The target was a thiamine-binding protein domain-containing protein from Bacteroidota.

Target sequence: MKNNIHLALQIVPLTTSDRAYPFIDKAIEAIAASGLRYQVGAMETVIEGPYDDAMRTVKMAQQACFDAGAEELVVNIKLHVRKNGDVTFGEKLEKYS

Starting minibinder: MKLEVFDMAKEAVREIIEDFTEGTVVLEDDDGNTAYIIAENAEVTFFYSKGDLIIDITIFQRR

Here is the predicted structure of the unmutated complex.
Amino acid sequence: MKNNIHLALQIVPLTTSDRAYPFIDKAIEAIAASGLRYQVGAMETVIEGPYDDAMRTVKMAQQACFDAGAEELVVNIKLHVRKNGDVTFGEKLEKYS
Amino acid sequence: MKLEVFDMAKEAVREIIEDFTEGTVVLEDDDGNTAYIIAENAEVTFFYSKGDLIIDITIFQRR
């Protein structure tokens, strides 16, 4: 699949609160390094790009958490895929729906 | 529900969980536009309407 999709990612490290924030920072750092467009929200980060690139970024983000010492993660993913076109931040942010 | 939608949802889970074992309960509506999949370490919901596909995935990952 070559069309741009949106992938909303929330990684929840299963650990104490004071240990979780550094892991989440590492996940966001990995997303930033992907070169894809993204927006960090209060509950999740939304990634915009081709399916394969977005999924690779998810794997990099969770691996960054594991490399930092996380042991167990809950990974929540919401995909928005359009059959005949791109999904873009512009169309969602400029229009009320 | 489109067969390609199921394949996409399952492939997304496999990209993240190498040992994903399909032990699934599938609930579909009559039109095949929604479905619910439960597996040992993942839950997947998908919804298709008018050319837009939404897939929700929750995965439990261990190091």

All structures and all effects of sequence changes were computed predictions, not measurements.

## Step 1: D56N

With D56N in place, the binder was predicted to underperform the starting design. Asp56, in the binder's third strand, had formed a salt bridge with target Lys78, whereas Asn56 only grazed that residue and target Ile77. Asparagine is similar in size but neutral, so the lost charge was the likely cause. The starting sequence remained the working design.

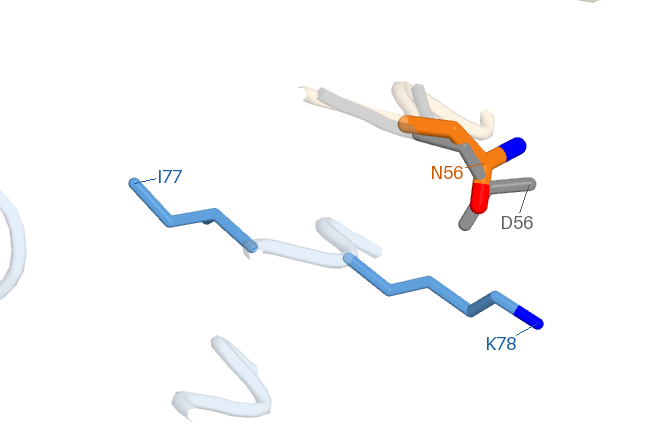
D56N beside target Ile77 and Lys78, with the old side chain gray, the new one orange and target residues blue. Only one of the repeated predictions is pictured each time, with dashes for its possible hydrogen bonds; a bond that most other predictions lack is treated as absent in the text.

## Step 2: E15Y/I16A/I57F

In the E15Y/I16A/I57F variant, predicted binding was far weaker than in the working design. In the binder's first helix, Glu15 had skimmed target Met55 and Lys59, and Ile16 had rested against target Met55 and Ile77. Binder Ile57 had shared a backbone hydrogen bond with that same Ile77. The variant could not be placed reliably, leaving the responsible substitution unknown, and was dropped.

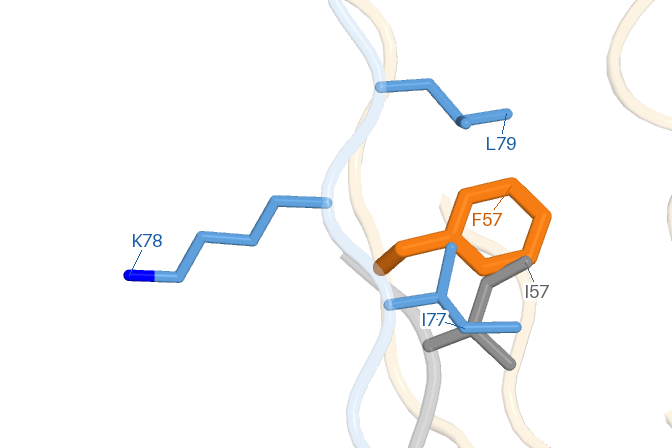
I57F with target Ile77, Lys78 and Leu79.

## Step 3: L3F

Next came L3F, which tended to leave predicted binding alone. Neither leucine nor phenylalanine at this binder loop position made lasting contact with the target, so Leu3 stayed.

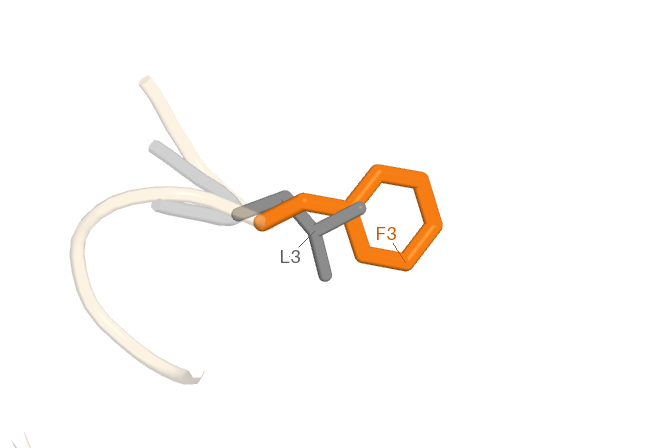
L3F, with no target residue near enough to draw.

## Step 4: F46D/I54V/Q61Y

Taken as a set, F46D/I54V/Q61Y appeared to favor modelled binding greatly and became the working design. At the end of the third strand, Tyr61 kept glutamine's backbone hydrogen bond to target Leu73 and its packing against target Gln62. It added a hydrogen bond to Gln62 and contacts with target Phe66, Leu73 and Val75. Tyrosine plausibly suited this site by offering a ring to the hydrophobic patch while retaining a polar group.

Binder position 46 had no stable target contact before or after, and Val54 lay against target Lys78 and His80 as isoleucine had. The pose also shifted. Binder Phe6 reached target Lys59 and Gln62, and binder Asp7 formed a salt bridge with Lys59, while binder Met8, Ala12 and Ile16 gave up contacts. No substitution was tested alone, so the credit belonged to the set.

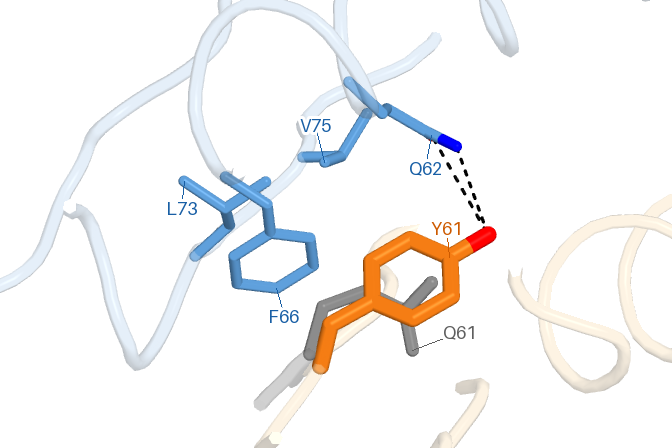
Q61Y with target Gln62, Phe66, Leu73 and Val75.

## Step 5: D46I/F47K/K50D

In the D46I/F47K/K50D variant, the predicted interaction was greatly weakened. Binder Lys50 had leaned on target Arg82, despite their like charges, and shared a backbone hydrogen bond with target Asn84. None of the new loop residues held a target contact. The pose moved, trading the Phe6 and Asp7 contacts of step 4 for salt bridges from binder Asp19 and Arg62 to target Lys59 and Glu72, respectively. That exchange may have been costly, and the set was discarded.

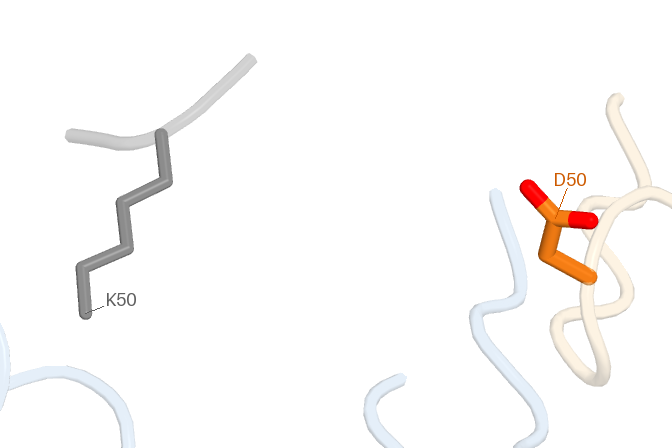
K50D, with the old binder laid onto the new pose and no target residue near enough to draw.

## Step 6: F6N

For F6N, the predicted binding outlook was strongly negative. Phe6, in the binder's first helix, had nestled against target Lys59, Gln62, Gln63 and Phe66, and with asparagine no dependable pose emerged. A small polar side chain probably could not replace the ring's packing along this target helix. Phe6 was retained.

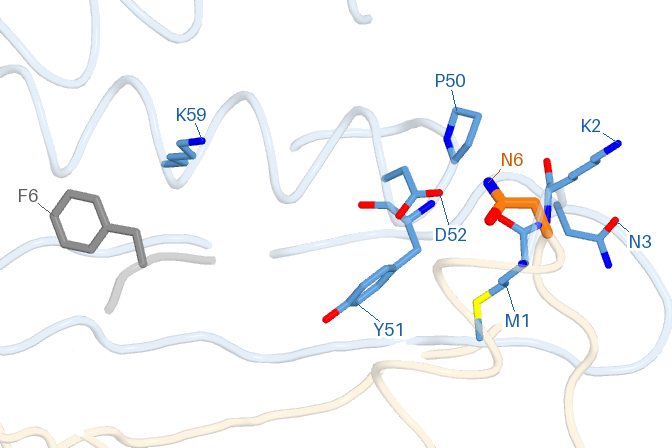
The F6N variant laid onto the earlier pose, with target residues including Tyr51, Asp52 and Lys59.

## Step 7: M1V/F6M/R14V

With M1V/F6M/R14V in place, the binder roughly matched the working design in predicted binding. Binder Met6 kept contact with target Gln62, Gln63 and Phe66, and binder Val1 made backbone hydrogen bonds to target Gln63 and Asp67. Binder Val14 lost arginine's salt bridge to target Asp52 and only brushed target Tyr51. Methionine may have stood in for phenylalanine, or gains and losses may have cancelled. The set was not carried forward.

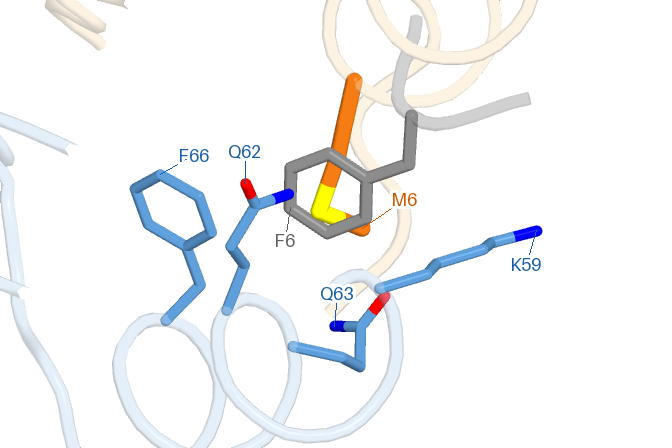
F6M with target Lys59, Gln62, Gln63 and Phe66.

## Step 8: F47D

In the F47D variant, predicted binding was stronger than in the working design, which it replaced. Binder Phe47, in a loop, had scarcely reached target Lys95, and Asp47 had no regular partner. Elsewhere, packing was lost between binder Phe6 and target Gln62 and between binder Asp52 and target Arg82. These contacts did not explain the gain.

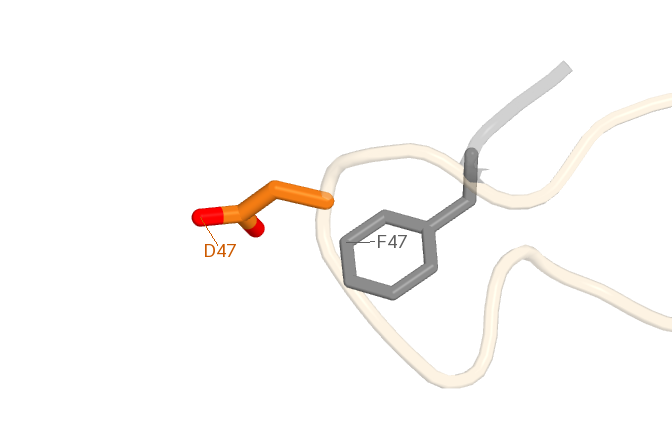
F47D, with the old binder laid onto the new pose and no target residue close enough to show.

## Step 9: I17V

Then came I17V, which tended to worsen predicted binding and was set aside. Ile17, in the binder's first helix, had touched target Met1, Tyr51 and Val81, but valine reached only Tyr51. Being one carbon smaller, it probably underfilled this hydrophobic site.

The binder's N-terminal contacts also rearranged. Its Leu3 left target Lys59, and its Phe6 moved from target Met55 and Val58 to Gln62, Gln63 and Phe66.

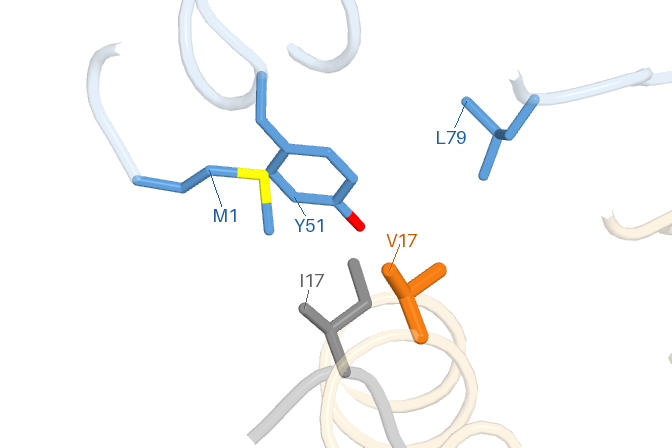
I17V with target Met1, Tyr51 and Leu79, the old binder laid onto the new pose.

## Step 10: S49H

Taken on its own, S49H appeared to disfavor modelled binding and was not kept. Binder Ser49, in a loop, had no persistent target contact, and histidine only grazed target Asn84. The N-terminal rearrangement of step 9 recurred, but nothing local explained the decline.

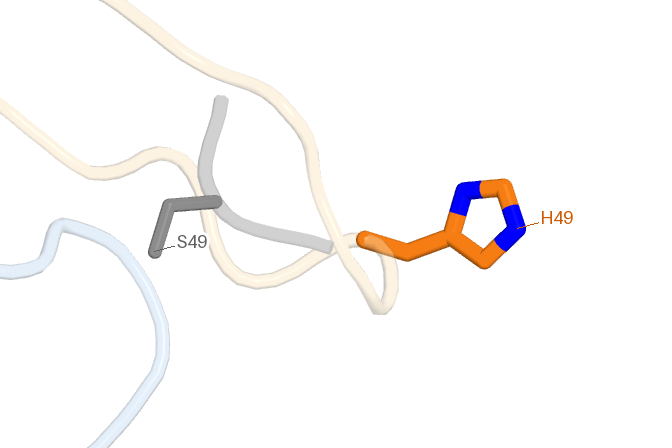
S49H, with the old binder laid onto the new pose and no target residue within drawing range.

## Step 11: R62H

In the R62H variant, the computed interaction was greatly weakened. Binder Arg62, just past the third strand, had only brushed target Glu72, whereas histidine lay against it and formed a hydrogen bond. Losing a positive charge near this acidic residue may have outweighed the closer contact, although the N-terminal rearrangement also appeared again. Arg62 stayed.

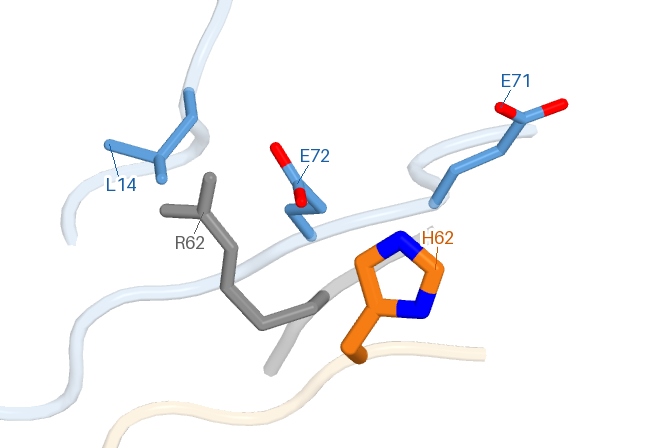
R62H with target Leu14, Glu71 and Glu72.

## Step 12: I55W

The predicted binding outlook for I55W was strongly negative. In the binder's third strand, tryptophan kept isoleucine's backbone hydrogen bond and packing with target Leu79 and also reached target Val81. However, binder Leu3 and Phe6 lost the same contacts as in step 9. The bulky ring may have disturbed how strand and helix sat together on the target, and Ile55 was retained.

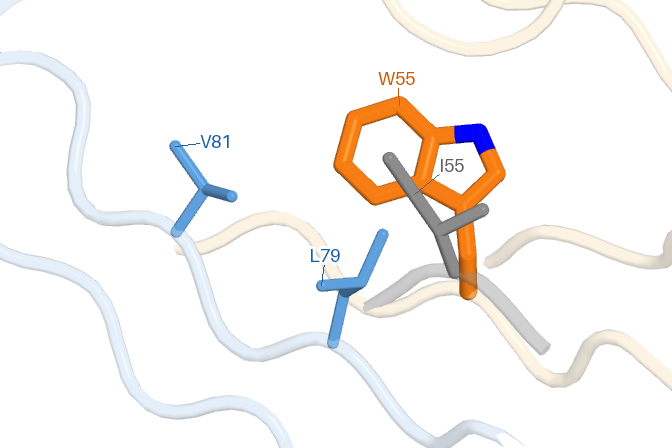
I55W with target Leu79 and Val81.

## Step 13: R14N/F20W/R62N

With R14N/F20W/R62N in place, the binder was predicted to fall far short of the working design. Binder Asn14 exchanged arginine's salt bridge to target Asp52 and contact with target Met1 for a hydrogen bond to target Tyr51. Binder Trp20 lost phenylalanine's packing against target Arg82 and Lys83. Binder Asn62, like histidine before it, hydrogen-bonded to target Glu72 but gave up the charge. Any of these could have contributed, and none was kept.

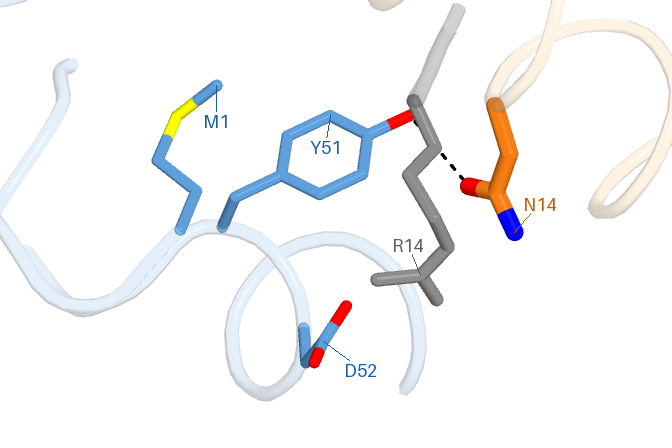
R14N with target Met1, Tyr51 and Asp52.

## Step 14: I55F

In the I55F variant, predicted binding was far weaker than in the working design. Binder Phe55 preserved both backbone and side-chain contact with target Leu79, yet the losses at binder Leu3 and Phe6 recurred. Together with I55W, this suggested that an aromatic ring fitted here less well than the branched isoleucine, which stayed.

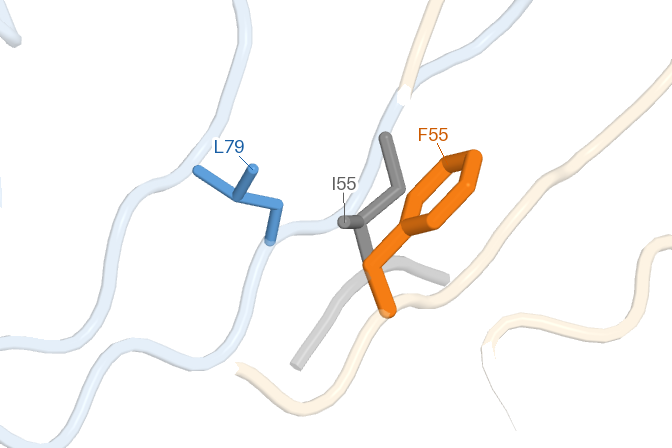
I55F with target Leu79.

## Step 15: G51D

G51D followed, and tended to worsen predicted binding sharply. In the loop entering the binder's third strand, aspartate kept glycine's backbone hydrogen bond to target Lys83 and added packing against it, while binder Leu3 and Phe6 again lost contacts. Glycine may have allowed a backbone turn that other residues adopt less easily, though the contacts did not establish this. Gly51 was retained.

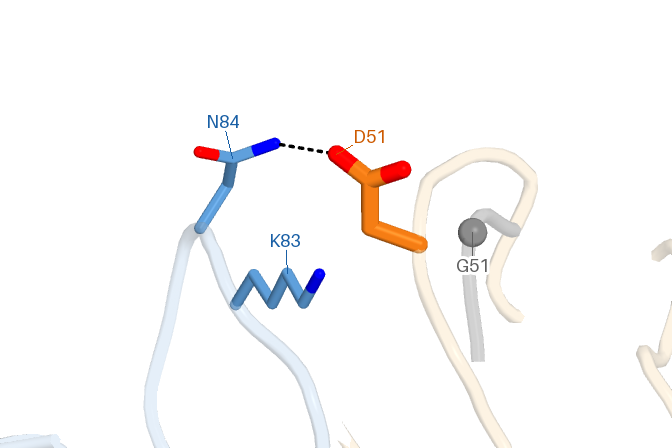
G51D with target Lys83 and Asn84.

## Step 16: F6V

Taken on its own, F6V appeared to disfavor computed binding and was dropped. Binder Phe6 had covered target Met55, Val58 and Lys59, while valine touched Lys59 and Gln62. Binder Leu3 also left target Lys59 and Phe66, and a new salt bridge between binder Lys10 and target Asp52 did not compensate. Alongside the asparagine and methionine variants, this suggested a need for a large hydrophobic side chain.

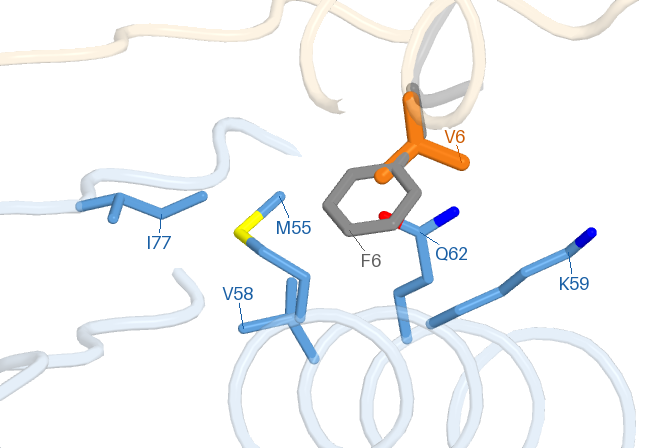
F6V with target Met55, Val58, Lys59, Gln62 and Ile77.

## The resulting design

The best design was that of step 8, carrying F46D/F47D/I54V/Q61Y. It was predicted to bind far better than the starting design, with a confidently modelled interface.

Final sequence: MKLEVFDMAKEAVREIIEDFTEGTVVLEDDDGNTAYIIAENAEVTDDYSKGDLVIDITIFYRR

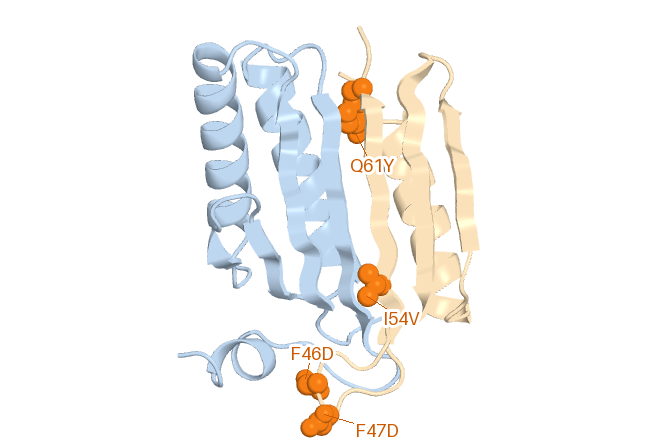
The whole final complex, with the target pale blue, the binder pale orange and side chains that differ from the start as orange spheres.

## What the predictions favored

The predictions favored a binder strand whose residues 53, 55, 57, 59 and 61 paired through the backbone with target Val81, Leu79, Ile77, Val75 and Leu73. In and around it, they preferred glycine at 51, a branched aliphatic side chain at 55, a negative charge at 56 facing target Lys78, and arginine at 62. Tyr61 covered the patch around target Phe66, though its benefit was seen only together with Asp46 and Val54. Asp47 helped without an evident contact.

In the binder's first helix, they favored a large hydrophobic residue at 6 and isoleucine at 17. Binder Asp7 and Arg14 paired with target Lys59 and Asp52, but neither was tested alone. The changes to avoid were smaller side chains at 6 or 17, aromatic rings at 55, histidine at 49, aspartate at 51 and loss of charge at 56 or 62, even where the replacement added local contacts.